# Review of a minibinder against Enterobacteriaceae cellulose synthase

The starting design was a 73-residue, four-helix minibinder, set against strands and neighboring loops and helices of cellulose synthase from Enterobacteriaceae. All structures and outcomes here were computed, not measured, and real binding may differ.

Target sequence, possibly a single domain: MSITDTLADYCRRQQYQPGWQDLSALLCTSILAVASRDEGHAFLHRTGAQLARQFPLPPGETLGDLEDGANNLLAQFNWGMVQIAADDRGLEVTHLAWPHAGQEDNLSAWANGFSSLMEGCWSEWLRALGGTEEMFFCLTGQSPEALNFRYQTEGK

Starting design: SEAEELEREIRRLSNQVFRTDPGLLSHYLAGETVEEVVERAIRDLEAMPERGEEIEEHIRISKRLLELLRRRR

Predicted structure:
Amino acid sequence: MSITDTLADYCRRQQYQPGWQDLSALLCTSILAVASRDEGHAFLHRTGAQLARQFPLPPGETLGDLEDGANNLLAQFNWGMVQIAADDRGLEVTHLAWPHAGQEDNLSAWANGFSSLMEGCWSEWLRALGGTEEMFFCLTGQSPEALNFRYQTEGK
Amino acid sequence: SEAEELEREIRRLSNQVFRTDPGLLSHYLAGETVEEVVERAIRDLEAMPERGEEIEEHIRISKRLLELLRRRR
């Protein structure tokens, strides 16, 4: 277990809100259990987009502005933080200290649900800032320490 | 490997050029190619009659990034 893993565990314990977090996790995992995987993902993705419309990002001009705006909202939610990096193909968004459900048995189902929610949320945040139909925000990696997303053209 | 080093350097220079540039978020949102954006930026900056050290450094970094992108093709 790395120092990074230990720190992530500590942050998750400080984030835990009994009742509300448990209910949210049960709702997400229940949706994923009764719907097909694609339908459950689509529902949570739309729910994330609704969240983004209720809590829009402020306008900004730089990647730093985008990162700061997102981190201000995530801190208000106690949902960790992101680091945004660029390359010639697009943006990488790394979500650190993302919230867990609290029970280890539900970790992967909750991670799938939260990731779908965040894909929807980021997709709507970026669309509202001017993102075009050619740009897609997608999960590319998942670990206890981080969720990794890409924002780029997929060519499809 | 040499390919991994190239990708790492492209990423490093991209962050150096793009993170603080006021206009580049809109370019990513629009899905414009970085090569086209960088070529245009170099032309615009080189057209300035007098350039300070910050502008000359930006040109150097942008040209290096463009060189690496072309080598990767």

The binder's first helix ran along target residues 84–89. Binder N15 hydrogen-bonded to the backbone of target A86, while binder E7, R11 and R19 formed salt bridges. From the second helix, Y28 lay against target A86, G90 and L91, and binder L29 reached a hydrophobic patch around target L126, L129 and Y151. Binder V34, L69 and R72, from the remaining helices, gathered around target D88.

Each variant introduced one or two swaps into the binder and was compared with its parent, the best design so far.

## 1. T33S+E36S

T33S+E36S outperformed the starting design by a wide margin in silico, and both swaps were carried forward. Neither loop position 33 nor position 36 in the third helix held a lasting target contact, before or after. Elsewhere, backbone hydrogen bonds appeared from binder L29 to target Y151 and from binder A30 to target T132. The serines may have let the end of the second helix settle differently, though neither can be credited alone.

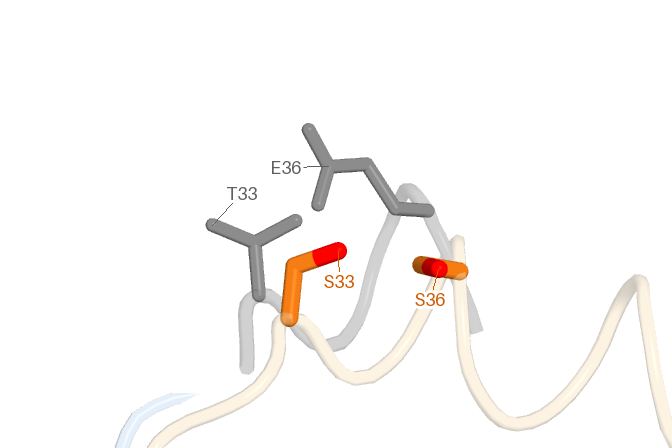
T33S+E36S, with old side chains in gray and new in orange; target residues, blue in other close-ups, are too distant to appear. Throughout, dashed lines are the polar contacts of just the one model drawn; the description keeps to bonds found in a majority of the models.

## 2. Y28F+G31A

With Y28F+G31A, the modelled interface deteriorated sharply. Phenylalanine stayed against target G90 and L91 but gave up tyrosine's contact with target A86 and its hydrogen bonds to the backbone of target D87 and G90. Alanine rested on target M135, which glycine had only grazed. The missing hydroxyl is a plausible cause, but replacing a flexible loop glycine could also have contributed.

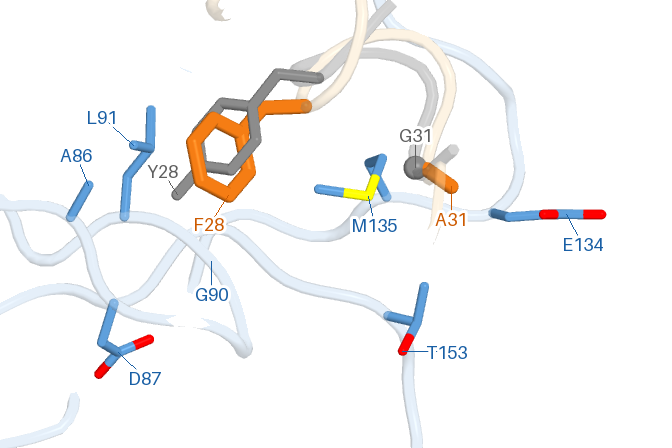
Y28F+G31A among target residues including A86, D87, G90, L91 and M135.

## 3. V38L

V38L was computed to be strongly unfavorable. Neither side chain at this third-helix position engaged the target consistently. However, binder R11 lost its packing against target D87, and binder L29 its backbone hydrogen bond to target Y151, while other backbone bonds rearranged. Leucine may have disturbed the fit between the binder's own helices.

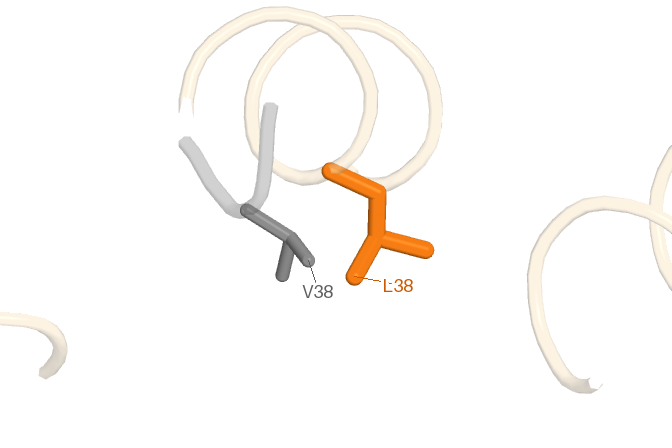
V38L, with no target residue near enough to show.

## 4. S14F

S14F greatly underperformed the best design so far in silico. Serine in the first helix had touched target D87, and phenylalanine extended that contact to target A86. Meanwhile, binder N15 lost its packing against that alanine, and binder F18 and A30 lost backbone hydrogen bonds to the target. The ring probably needed more room than this site offered.

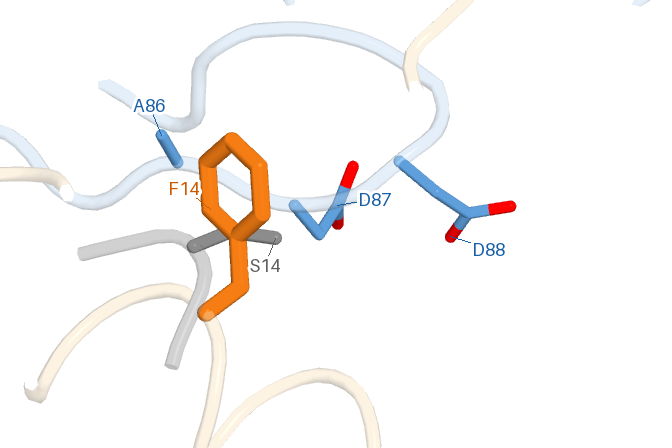
S14F beside target A86, D87 and D88.

## 5. S14N+A30M

The modelled interface deteriorated markedly under S14N+A30M. Asparagine reached target D88 as well as D87, while methionine leaned on target T132 in place of alanine's backbone hydrogen bond. Binder N15 no longer nestled against target A85 and A86. Both contacting helices had been altered, so the cost cannot be assigned to either swap.

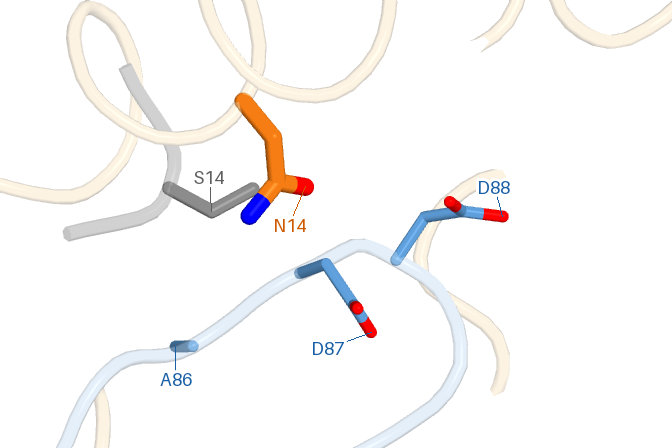
S14N facing target A86, D87 and D88.

## 6. L69K

L69K underperformed in silico. Lysine preserved leucine's contact from the fourth helix to target D88 and added a salt bridge to it, while binder N15 lost its packing against target A86. A salt bridge must repay the cost of stripping water from its charges, and this one may not have.

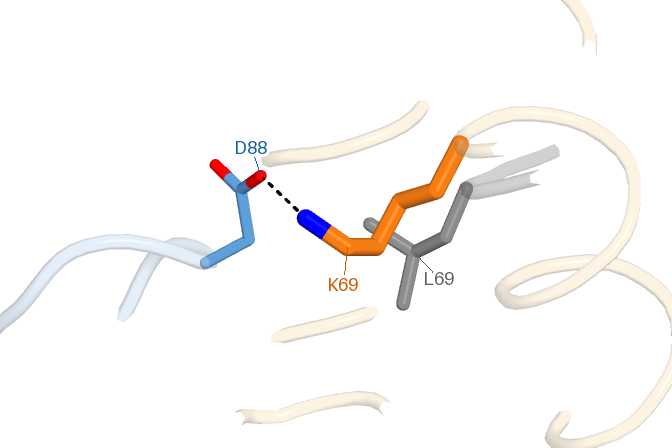
L69K next to target D88.

## 7. D21N+L69M

Together, D21N+L69M were computed to be highly unfavorable. Binder loop residue 21 only brushed target E61 and T62 in either form, and methionine met target D88 as leucine had. Farther off, binder L29 lost touch with target L126. These modest changes do not explain so large a decline.

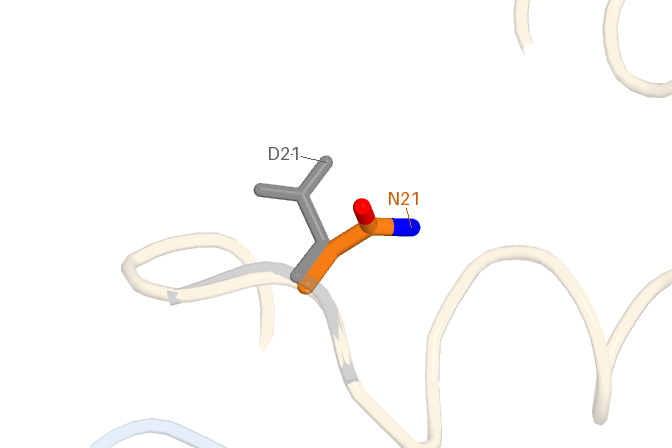
D21N, with no target residue within drawing distance.

## 8. L29F+V34A

L29F+V34A underperformed heavily in silico. Phenylalanine retained leucine's partners, target L126, L129 and Y151, and added target G130 and G131, but the backbone hydrogen bond to target Y151 disappeared. Alanine, like valine, touched target D88. The larger ring may have fitted the patch poorly, or the smaller alanine may have left the binder underpacked.

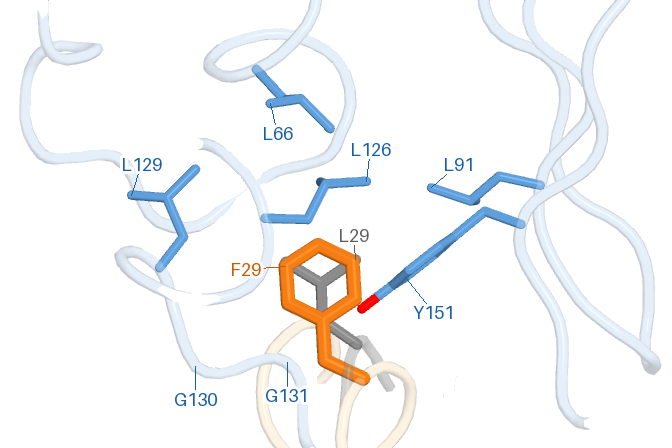
L29F in the patch containing target L66, L91, L126, L129 and Y151.

## 9. L69Y

L69Y made the modelled interface deteriorate substantially. Tyrosine still lay against target D88, but binder I10 lost its contact with that residue, and binder R11 its packing against target D87. The bulky ring may have displaced the first helix from this acidic stretch.

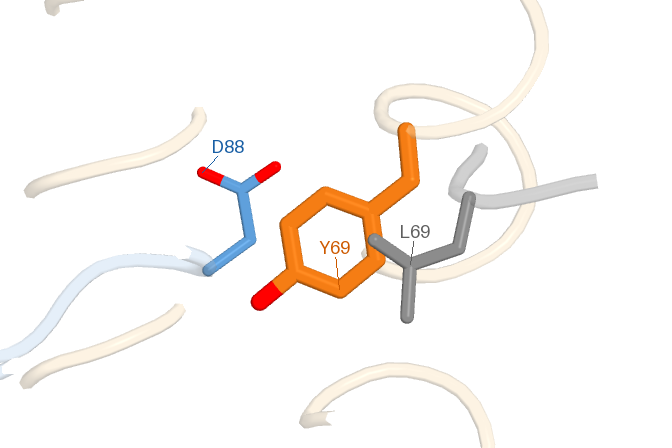
L69Y alongside target D88.

## 10. V37I

With V37I the modelled interface improved, and the swap joined T33S+E36S in the best design so far. Neither valine nor isoleucine made persistent target contact from this third-helix position. Binder R19 and L25 both gained contact with target L63, although the arginine lost a backbone hydrogen bond to target T62. The extra carbon may have adjusted the binder's internal packing and, through it, the binding face.

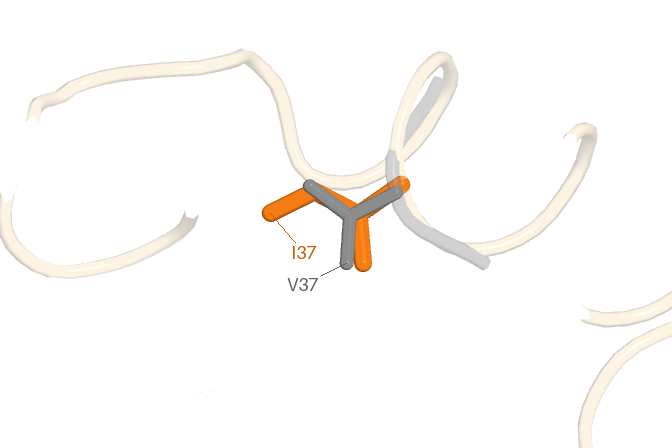
V37I, with no target residue close enough to appear.

## 11. S14I

S14I was computed to be roughly neutral and was not kept. Isoleucine spread serine's contact with target D87 to target A86 and D88. Against that, binder E7 lost its salt bridge to target R89, and binder I10 and N15 gave up some packing. Gains and losses may have cancelled, with isoleucine easier to accommodate than the earlier aromatic ring.

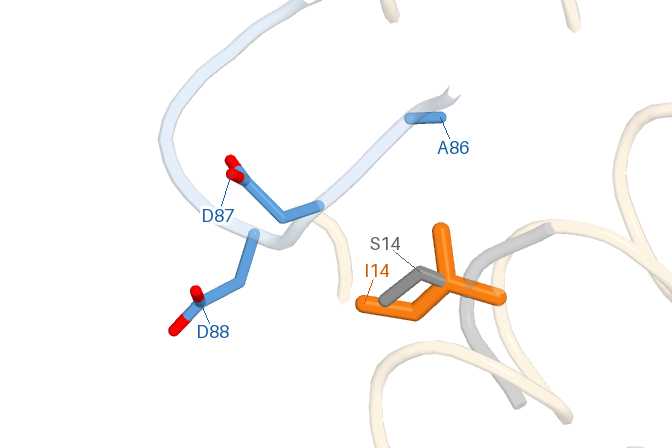
S14I opposite target A86, D87 and D88.

## 12. R11D+Y28E

In silico, R11D+Y28E underperformed the best design so far by a large margin. Aspartate still touched target D87, but replaced a positive charge with a negative one beside target D87 and D88. Glutamate kept tyrosine's contact and hydrogen bond with target G90, yet lost those with target A86, D87 and L91. Charge repulsion and loss of the ring are both likely costs, and this variant did not separate them.

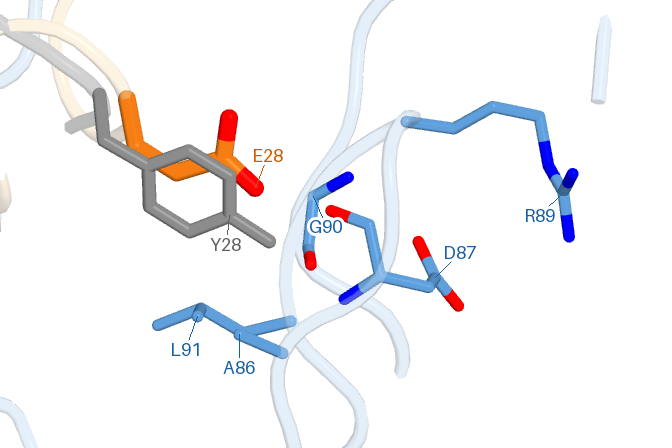
Y28E with target A86, D87, R89, G90 and L91.

## 13. N15D

N15D came out about level in silico, so asparagine stayed. Aspartate maintained the hydrogen bond to the backbone of target A86 while shedding the packing against target A85 and A86. Binder L25 also parted from target L63. This suggests that the hydrogen bond mattered more here than the packing.

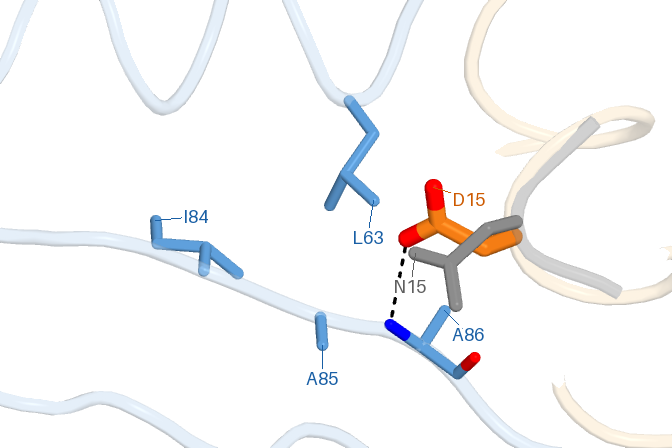
N15D near target L63, I84, A85 and A86.

## 14. N15F

N15F was computed to be very unfavorable. The ring lay against target L63 and A85 but could not reproduce asparagine's hydrogen bond to target A86. Binder R19 also lost its bond to the backbone of target I84. Taken with N15D, this suggests that the target strand's backbone needs a small polar partner.

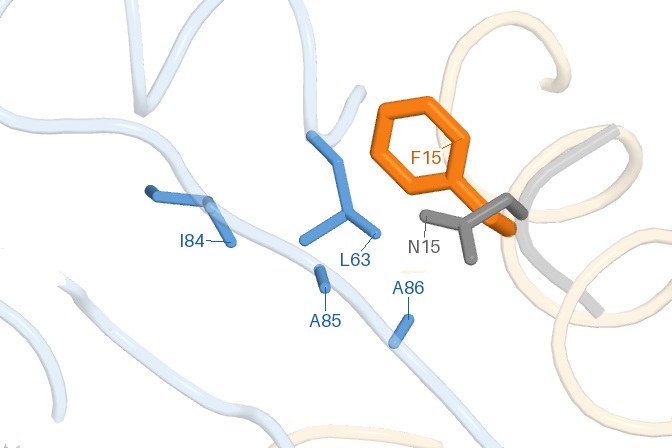
N15F beside target L63, I84, A85 and A86.

## 15. V34N

The modelled interface deteriorated steeply with V34N. Asparagine kept valine's contact with target D88 and even added a hydrogen bond to the backbone of target D87, so the contacts alone do not account for the result. A polar amide may have been costly where nonpolar valine had fitted.

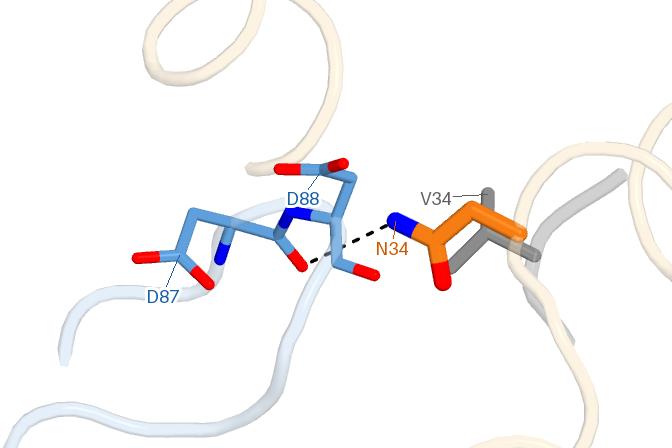
V34N adjoining target D87 and D88.

## 16. P22I+L25S

P22I+L25S underperformed severely in silico. Proline had rested against target E61, whereas isoleucine found no stable partner. Leucine had covered target E61, T62 and L63, whereas serine scarcely reached the glutamate. Both swaps thinned the same edge of the interface, and removing proline may also have loosened the binder's loop.

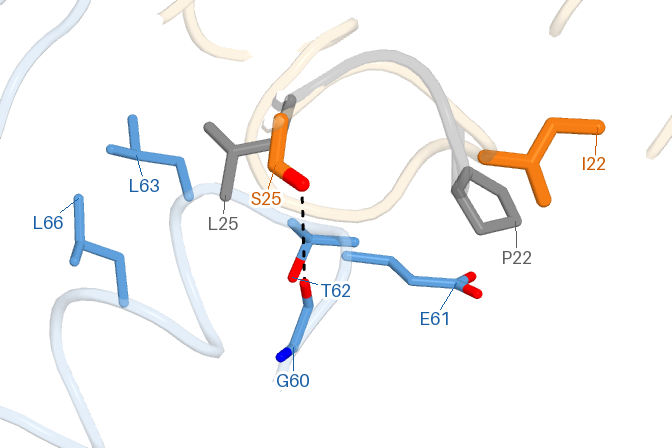
P22I+L25S across from target G60, E61, T62, L63 and L66.

## The resulting design and what the target favors

The best design overall was variant 10, carrying T33S+E36S+V37I. It far outperformed the start in silico, and its interface was predicted with confidence.

Final design: SEAEELEREIRRLSNQVFRTDPGLLSHYLAGESVESIVERAIRDLEAMPERGEEIEEHIRISKRLLELLRRRR

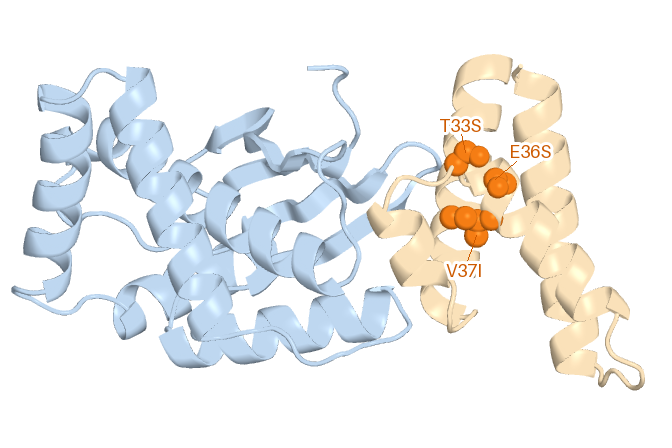
The final complex, with the target pale blue, the binder pale orange and side chains that differ from the start as orange spheres.

The predictions favored preserving the binding face and adjusting the residues behind it: serines at binder positions 33 and 36, tested only together, and isoleucine at 37. Such positions still needed care, as V38L showed.

On the binder's first helix, they favored a small hydrogen-bonding residue at 15, asparagine or aspartate, for the backbone of target A86, and serine or isoleucine at binder position 14. Beside target D88, they favored aliphatic side chains, binder V34 and L69. Paired swaps gave less direct support for binder P22 and L25 along target residues 61–63, binder Y28 with both ring and hydroxyl, and binder L29 in the hydrophobic patch.

The predictions argued against aromatic rings at binder positions 14, 15 and 69, and probably against a negative charge at binder position 11, facing target D87 and D88. They also disfavored trading the binder's nonpolar side chains at 34 or 69 for an extra hydrogen bond or salt bridge.